# A nanobody against an Smr domain-containing protein

A phenylalanine sits in a loop just past a helix on the target, an Smr domain-containing protein from an uncultured Gammaproteobacteria bacterium. Around it lie glutamates, further aromatic residues and a short strand. The binder is a 122-residue nanobody, numbered sequentially rather than by an antibody scheme. Nothing here has been made or tested, and all structures and outcomes are computed.

Target sequence: MRYTKSGISGKMMNKMKRGHIDNVSELDLHGYTIKQTCEALSEFIYREQFEQFVRIIHGKGYRSDNKMSVLKTQVVNFLQQHPQVLAFHSCPPKDGGTGAIFALLKQ

Starting nanobody: QVQLQESGGGLVQPGGSLTLSCAASGYSLSDYDVGWFRQAPGKENEGVAAIKADNGKTTYADSVKGRFTISRDNAKDTVYLRMNSLKPEDTAIYYCASKHLSNKSWQYPDYWGQGTQVTVSS

Computed backbone of the complex, before any changes:
């Protein structure tokens, strides 16, 4: 899973893809409702606005086929539309894999 | 006793300048990120500026970029916020907070100041 606005370099996308990002703040959304998810994401991005990257943990679906869960879909839609989010990419396995996303924030 | 203390707030006319200080006592700021936050009546707490301990990188909210400058003096364990071209919308209580390099999040900074009032008269 990946998304980028224009002007974001392939090098920056590779940092997120490879997990070459140390000491990032994270938000764990396990068990959140859709409404709670939107509120928590809005507060989290605002709170961590001084950080270049953040990690969002949304978990994996119950299905074995790895289709996007309802929660992951809501997170992706929110991040794509948020004015402070410039790019995001699914985390590598060591950082949560398909159950988590790195997001690049506007500086 | 470990604490952060802000100073330098006051009343100023639009277009004026103030410099706020955030001084640590009882610990060294050299391994701490420091951020300035503000809260106006009836509004949410807003991040203003931050300076990273490890590389000195500064970050600013869009609303203050170009007008405010954050700087650090580790010898004095003090961080400064120089505020130029002040506007009535900059009126708020300004707080500084510090978090150790190992603390990944601004959710629970390690130390908060008590706040200093900045008022920009219309």
């Amino acid at each position: 899973m990946r998304y980028t606005k224009s002007g974001i370099s392939g090098k920056m996308m590779n940092k997120m893809k490879r997990g070459h990002i140390d000491n990032v703040s994270e938000l764990d959304l396990h068990g959140y409702t859709i409404k709670q998810t939107c509120e928590a994401l809005s507060e989290f991005i605002y709170r961590e606005q001084f950080e270049q990257f953040v990690r969002i943990i949304h978990g994996k679906g119950y299905r074995s086929d790895n289709k996007m869960s309802v929660l992951k879909t809501q997170v992706v839609n929110f991040l794509q539309q948020h004015p402070q989010v410039l790019a995001f990419h699914s985390c590598p396995p060591k950082d949560g894999g398909t159950g988590a996303i790195f997001a690049l924030l506007k500086q | 006793q470990v604490q952060l203390q802000e100073s330098g707030g006051g009343l100023v006319q639009p277009g004026g300048s103030l410099t706020l200080s955030c001084a640590a006592s009882g610990y060294s700021l050299s391994d701490y990120d420091v951020g300035w936050f503000r809260q106006a009546p009836g509004k949410e707490n807003e991040g203003v500026a931050a300076i990273k301990a490890d590389n000195g990188k500064t970050t600013y909210a869009d609303s203050v970029k170009g007008r405010f400058t954050i700087s650090r003096d580790n010898a004095k364990d003090t961080v400064y916020l120089r505020m130029n071209s002040l506007k009535p919308e900059d009126t708020a209580i300004y707080y500084c907070a510090s978090k150790h390099l190992s603390n990944k999040s601004w959710q629970y900074p390690d130390y908060w100041g008590q706040g200093t009032q900045v008022t920009v008269s219309s």

Each trial substitutes binder residues in the best design so far and is compared with that design.

## The CDR3 tip

Q: In CDR3, K104 lies against target N23 and V24, S105 hydrogen-bonds to target S25 and E48, and Q107 rests on target R47. Is predicted binding lower or higher after K104R, S105N and Q107M?

A: Higher, and this becomes the best design so far. The pose shifts. R104 forms a salt bridge and a backbone-to-backbone hydrogen bond with target E26. N105 bonds to that residue's backbone and touches target F44, while M107 lies across target E43, F44 and R47.

Binder W106 gains contact with target F50 as binder F37 loses it, and binder D33 no longer sits near the like charge of target E51. Pairing with the strand and covering the helix with a nonpolar side chain probably both help, though no substitution is isolated.

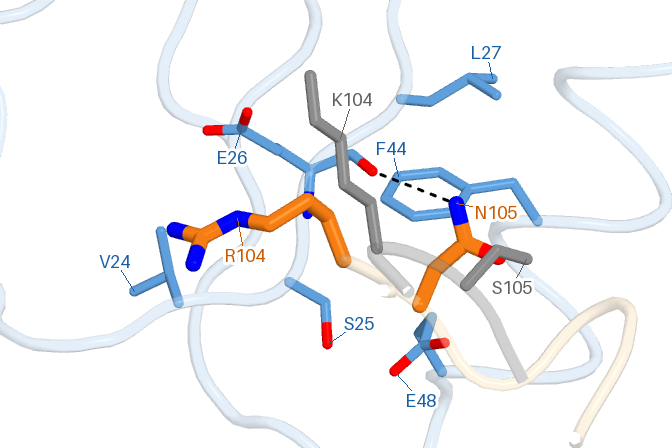
K104R and S105N near target S25, E26 and F44, with the old side chains gray, the new ones orange and target residues blue. These views use one predicted model apiece and draw its polar contacts as dashes; only those that persist from model to model count as bonds in the text.

Q: N55, in CDR2, hydrogen-bonds to target N23, while N105 and M107 share target F44. True or false: N55D, N105S and M107N leave predicted binding about the same?

A: False; it is far worse, and the variant has no reliable pose. A short, polar asparagine probably cannot cover the helix as methionine does.

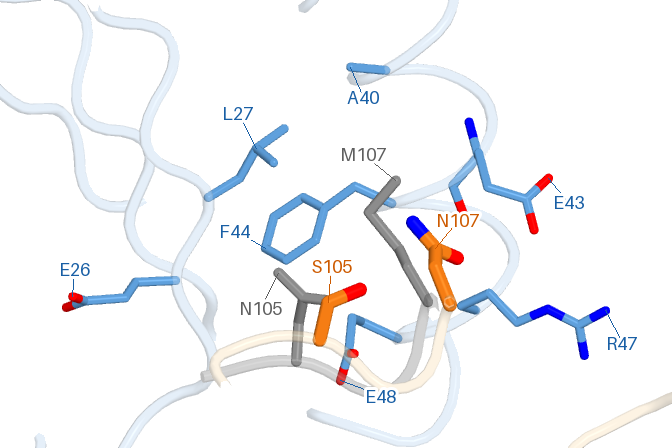
M107N and N105S near target E26, E43 and F44.

## CDR2 and CDR3 together

Q: N55 bonds to target N23, T59 in CDR2 touches target E51, and R104 pairs with target E26. Do N55D, T59D and R104K impair predicted binding?

A: Yes, severely, and no dependable placement emerges. The new aspartates may be repelled by this acidic surface. Lysine keeps the charge at 104 but offers fewer hydrogen-bond donors than arginine.

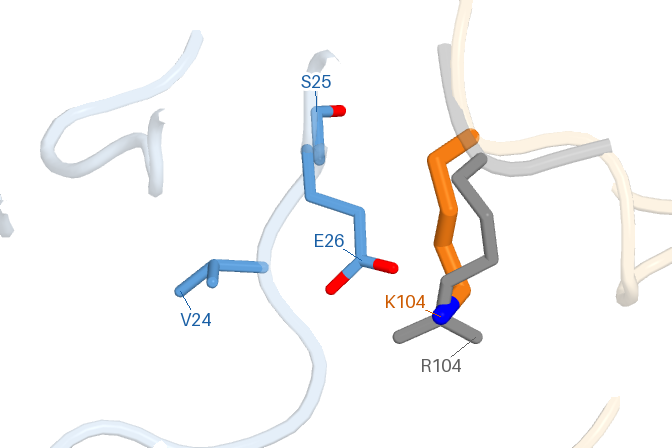
R104K near target V24, S25 and E26.

Q: D54 grazes target N23, N55 bonds to it, and W106 rests on target E48 and F50. Is modelled binding lower or higher after D54Q, N55Y and W106L?

A: Much lower, with the pose left uncertain. Leucine lacks tryptophan's broad ring, so it may fill the space beside target F50 poorly.

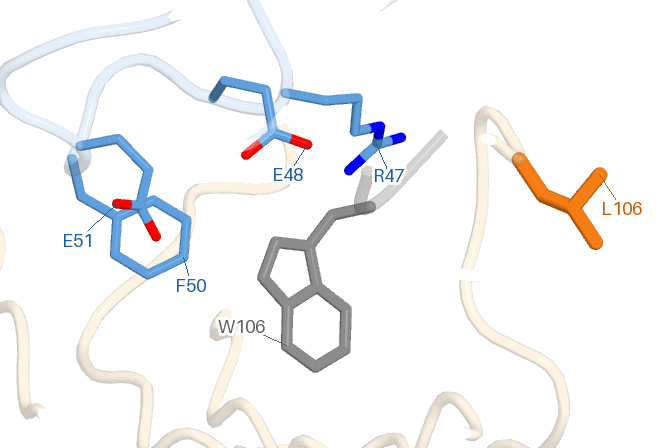
W106L near target E48, F50 and E51.

Q: D54 skims target N23, T59 meets target E51, and M107 spans target E43, F44 and R47. Is it true that D54L, T59L and M107W give about equal predicted binding?

A: No, the variant does far worse and cannot be placed with confidence. A rigid tryptophan may not fit where flexible methionine does, and the leucines bring nonpolar groups toward polar partners.

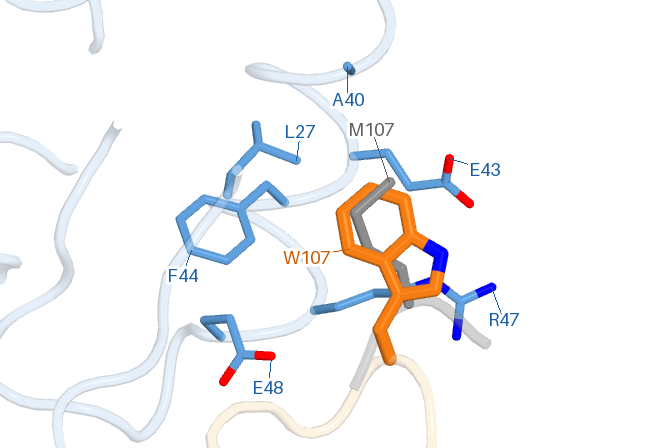
M107W near target E43, F44 and R47.

Q: D54 lightly touches target N23, while R104 and N105 both hold target E26. Do D54P, R104Y and N105Y harm computed binding?

A: Yes, greatly, and no convincing pose remains. Tyrosine cannot make the salt bridge, and adjacent rings may crowd the strand. Proline could also bend CDR2.

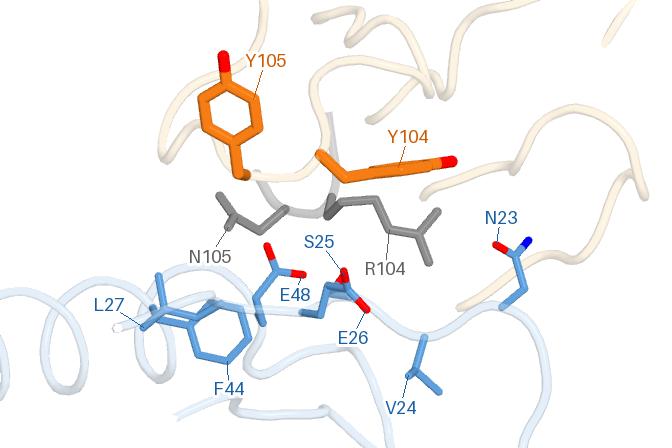
N105Y and R104Y near target S25, E26 and F44.

Q: L101, in CDR3, has no lasting target contact, whereas N105 and M107 both touch target F44. Does predicted binding fall or rise with L101K, N105S and M107N?

A: It falls steeply, and the placement is unreliable. N105S and M107N recur here with N55 intact, which casts suspicion on that pair.

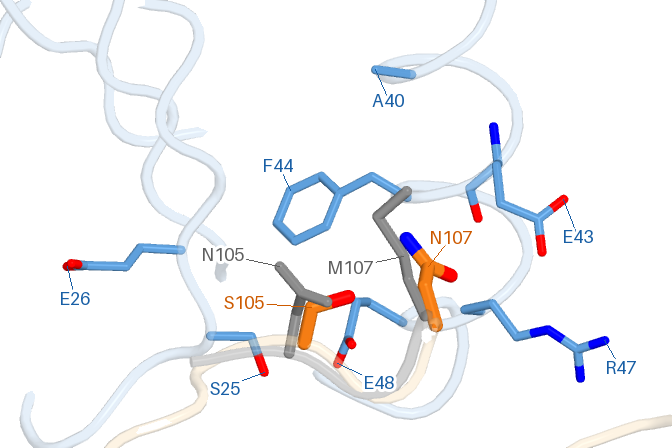
M107N and N105S near target E26, F44 and R47.

Q: A50, in CDR2, touches target F50, as does W106, and R104 pairs with target E26. True or false: A50S, R104N and W106Y leave modelled binding about level?

A: False; it is much worse, with no trustworthy pose. Asparagine removes the charge that meets the glutamate, while serine and tyrosine may offer the phenylalanine less nonpolar surface.

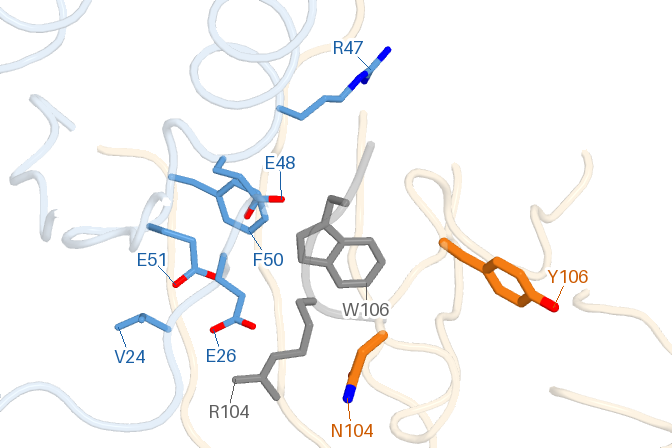
W106Y and R104N near target E26, E48 and F50.

## CDR2 beside the target's loops and strand

Q: K52 brushes target N23 and S25, D54 brushes target N23, and N105 bonds to the backbone of target E26. Do K52H, D54R and N105I impair predicted binding?

A: Yes, heavily, and the binder finds no clear position. Isoleucine's side chain cannot hydrogen-bond, which may loosen the hold on the strand. The old CDR2 contacts are too faint to explain much.

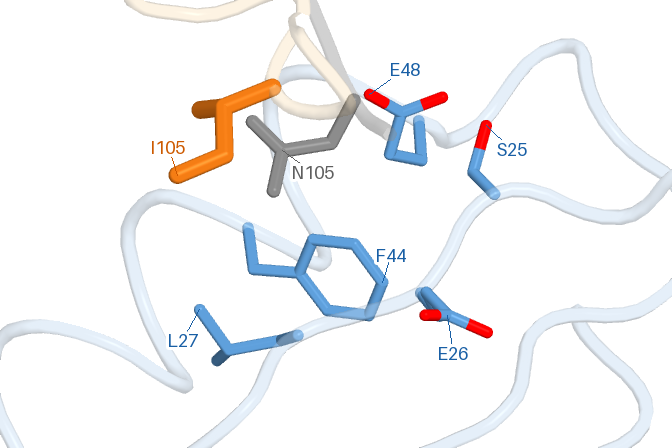
N105I near target S25, E26 and F44.

Q: A50 meets target F50, D54 grazes target N23, and T59 lies against target E51. Is expected binding lower or higher after A50S, D54Q and T59I?

A: Far lower, and the pose is doubtful. CDR3 is unchanged, so CDR2 evidently matters too. Its small side chains may need a close fit against the target loop.

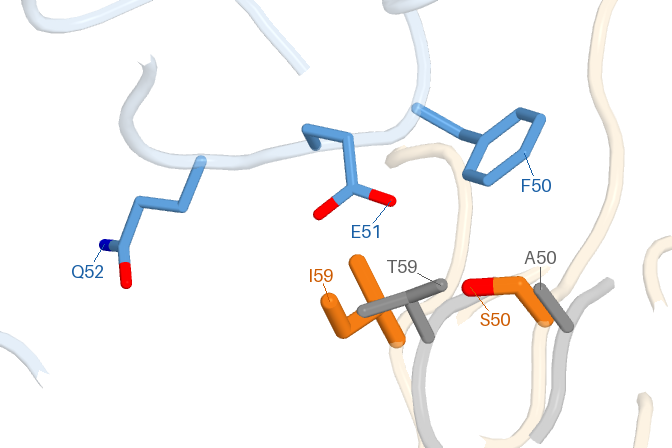
T59I and A50S near target F50 and E51.

Q: K52 skims target N23 and S25, T59 touches target E51, and R104 holds target E26. Is it true that K52T, T59V and R104Q make little difference to predicted binding?

A: No, it is far worse, without a settled pose. Valine keeps threonine's shape but drops its hydroxyl. The loss of positive charges facing an acidic site may matter more.

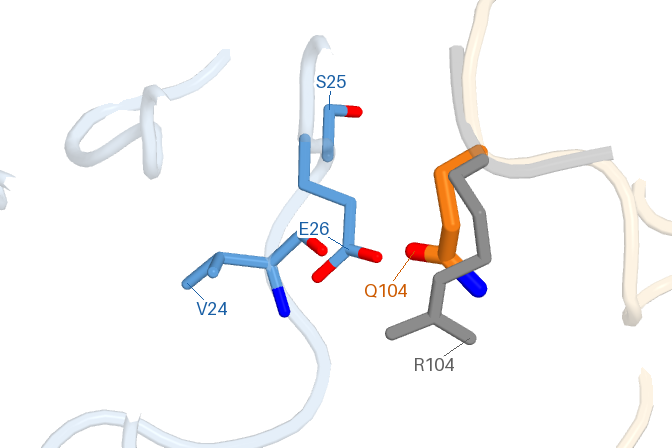
R104Q near target V24, S25 and E26.

Q: D54 and N55 both reach target N23, and T59 meets target E51. Do D54S, N55Y and T59S weaken computed binding?

A: Yes, sharply, and no pose is credible. Tyrosine may be too bulky for the bond to target N23. Serine keeps the hydroxyl at 59 but gives up a methyl group that may aid packing.

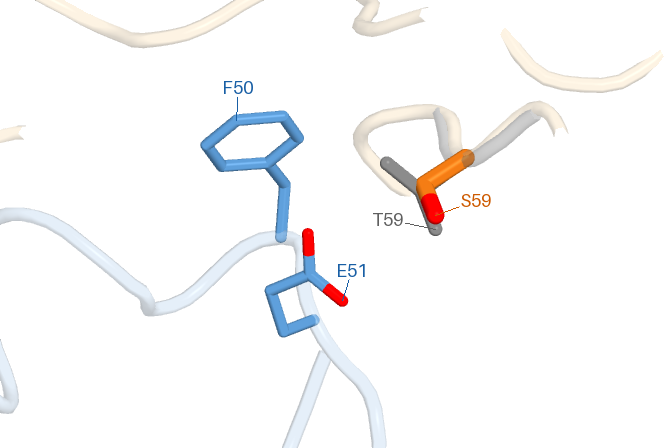
T59S near target F50 and E51.

Q: K52 lies lightly against target N23 and S25, while R104 and N105 grip target E26. Is predicted binding lower or higher after K52R, R104D and N105I?

A: Much lower, with no reliable arrangement. Aspartate would face the glutamate with a like charge, and isoleucine offers no side-chain hydrogen bond to compensate.

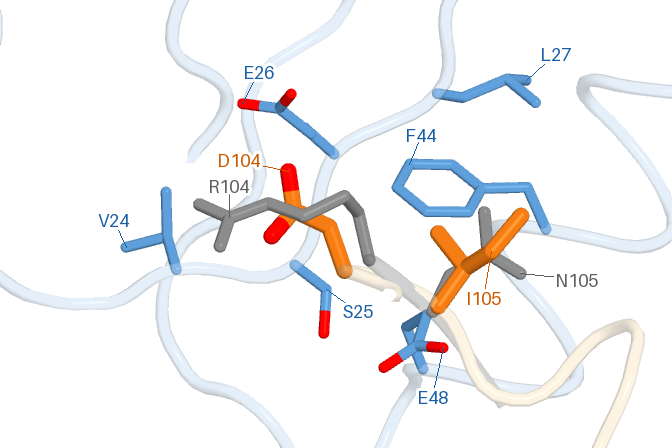
N105I and R104D near target S25, E26 and F44.

## Along CDR3 and around the target's phenylalanines

Q: L101, N103 and Y108, all in CDR3, make no lasting contact with the target. True or false: L101Q, N103S and Y108N leave predicted binding about the same?

A: False; it is far better, and this variant becomes the best design so far. The new residues also stay off the target, so their own contacts do not explain the gain.

In the framework, binder F37 now rests on target R47 and F50, and binder E44 hydrogen-bonds to target S42. Binder N45 loses a backbone bond to target Y46, and M107 leaves target R47. The smaller or more polar side chains may let CDR3 settle so that the framework comes closer.

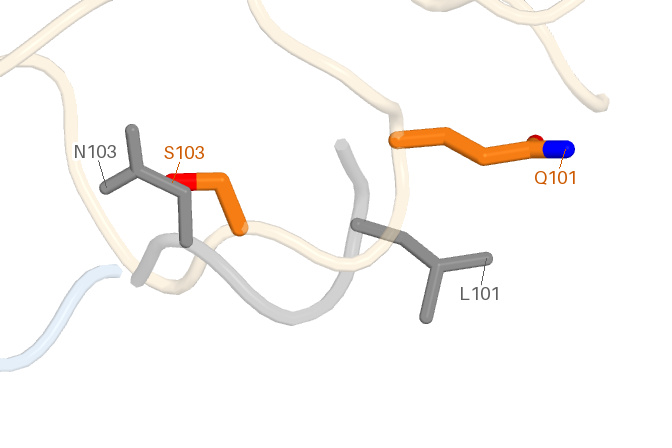
L101Q and N103S, with no target residue near enough to draw.

Q: S102 has no steady partner on the target, N105 bonds to target E26, and M107 covers target E43 and F44. Do S102D, N105S and M107N impair modelled binding?

A: Yes, severely, and the pose becomes uncertain. The same pair at 105 and 107 again accompanies a large loss, suggesting that the added framework contacts cannot replace their hold.

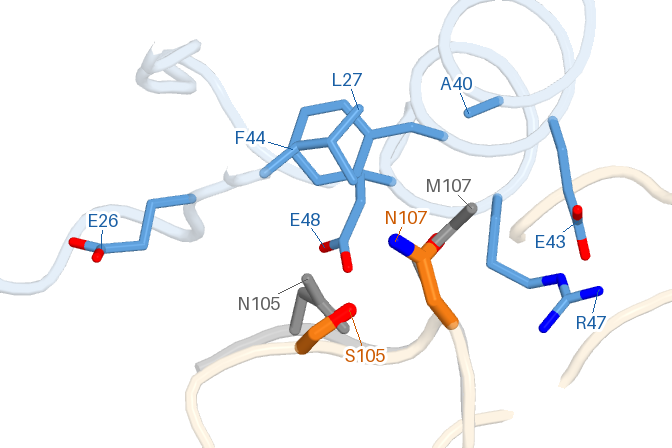
M107N and N105S near target E26, E43 and F44.

Q: T59 now touches target F50, N105 meets target E26 and F44, and W106 lies along target R47, E48 and F50. Does predicted binding fall or rise with T59S, N105M and W106I?

A: It falls a long way, with no dependable pose. Serine and isoleucine probably cover less of target F50, and methionine lacks the amide that suits the strand.

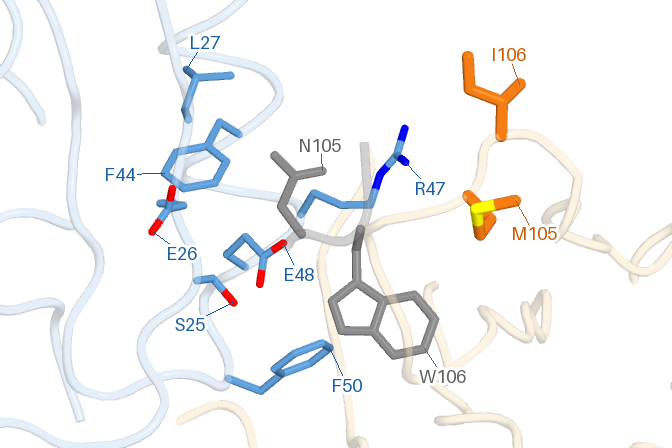
W106I and N105M near target E26, E48 and F50.

Q: A50 and T59 both rest on target F50, and P109 in CDR3 just reaches target R47. Is it true that A50K, T59V and P109S give about equal predicted binding?

A: No, it is far worse, and the binder cannot be placed reliably. A long, charged lysine probably fits badly against the aromatic ring, and losing proline may loosen CDR3.

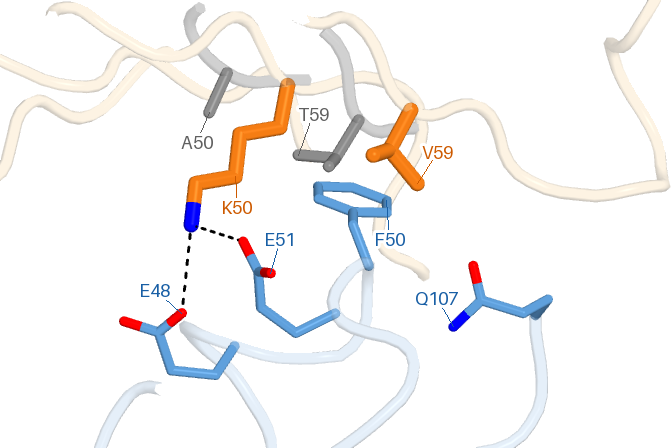
A50K and T59V near target F50 and E51.

## What the target wants

The best design overall carries K104R, S105N and Q107M together with L101Q, N103S and Y108N. It is predicted to bind far better than the start, with moderate confidence in the modelled interface.

Best nanobody: QVQLQESGGGLVQPGGSLTLSCAASGYSLSDYDVGWFRQAPGKENEGVAAIKADNGKTTYADSVKGRFTISRDNAKDTVYLRMNSLKPEDTAIYYCASKHQSSRNWMNPDYWGQGTQVTVSS

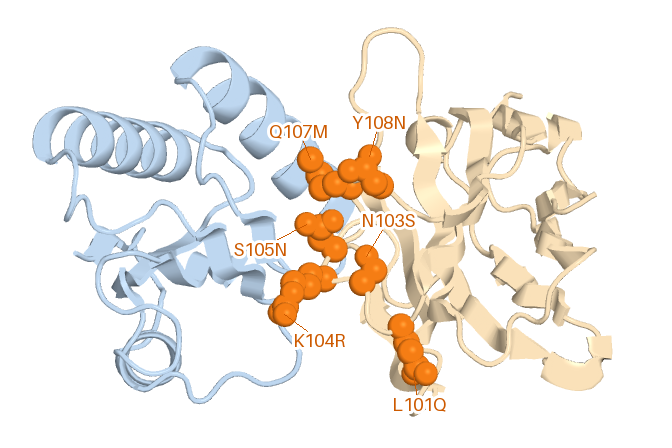
The whole complex, with the target pale blue, the binder pale orange and side chains that differ from the start as orange spheres.

The predictions favor arginine at binder 104 and asparagine at 105 to hold target E26, and flexible, nonpolar methionine at 107 over target E43 and F44. Around target F50 they favor the rings of binder W106 and F37 alongside the small A50 and T59. Binder framework residues 44 to 47 add hydrogen bonds along target S42, Y46, R47 and Q49. Away from the target, the favored set is binder Q101, S103 and N108.

The predictions disfavor removing or reversing the charge at binder 104, shrinking W106, placing asparagine or tryptophan at 107, and remodelling CDR2 around target N23 and F50. Because the substitutions always come in groups, each single-position preference remains an inference.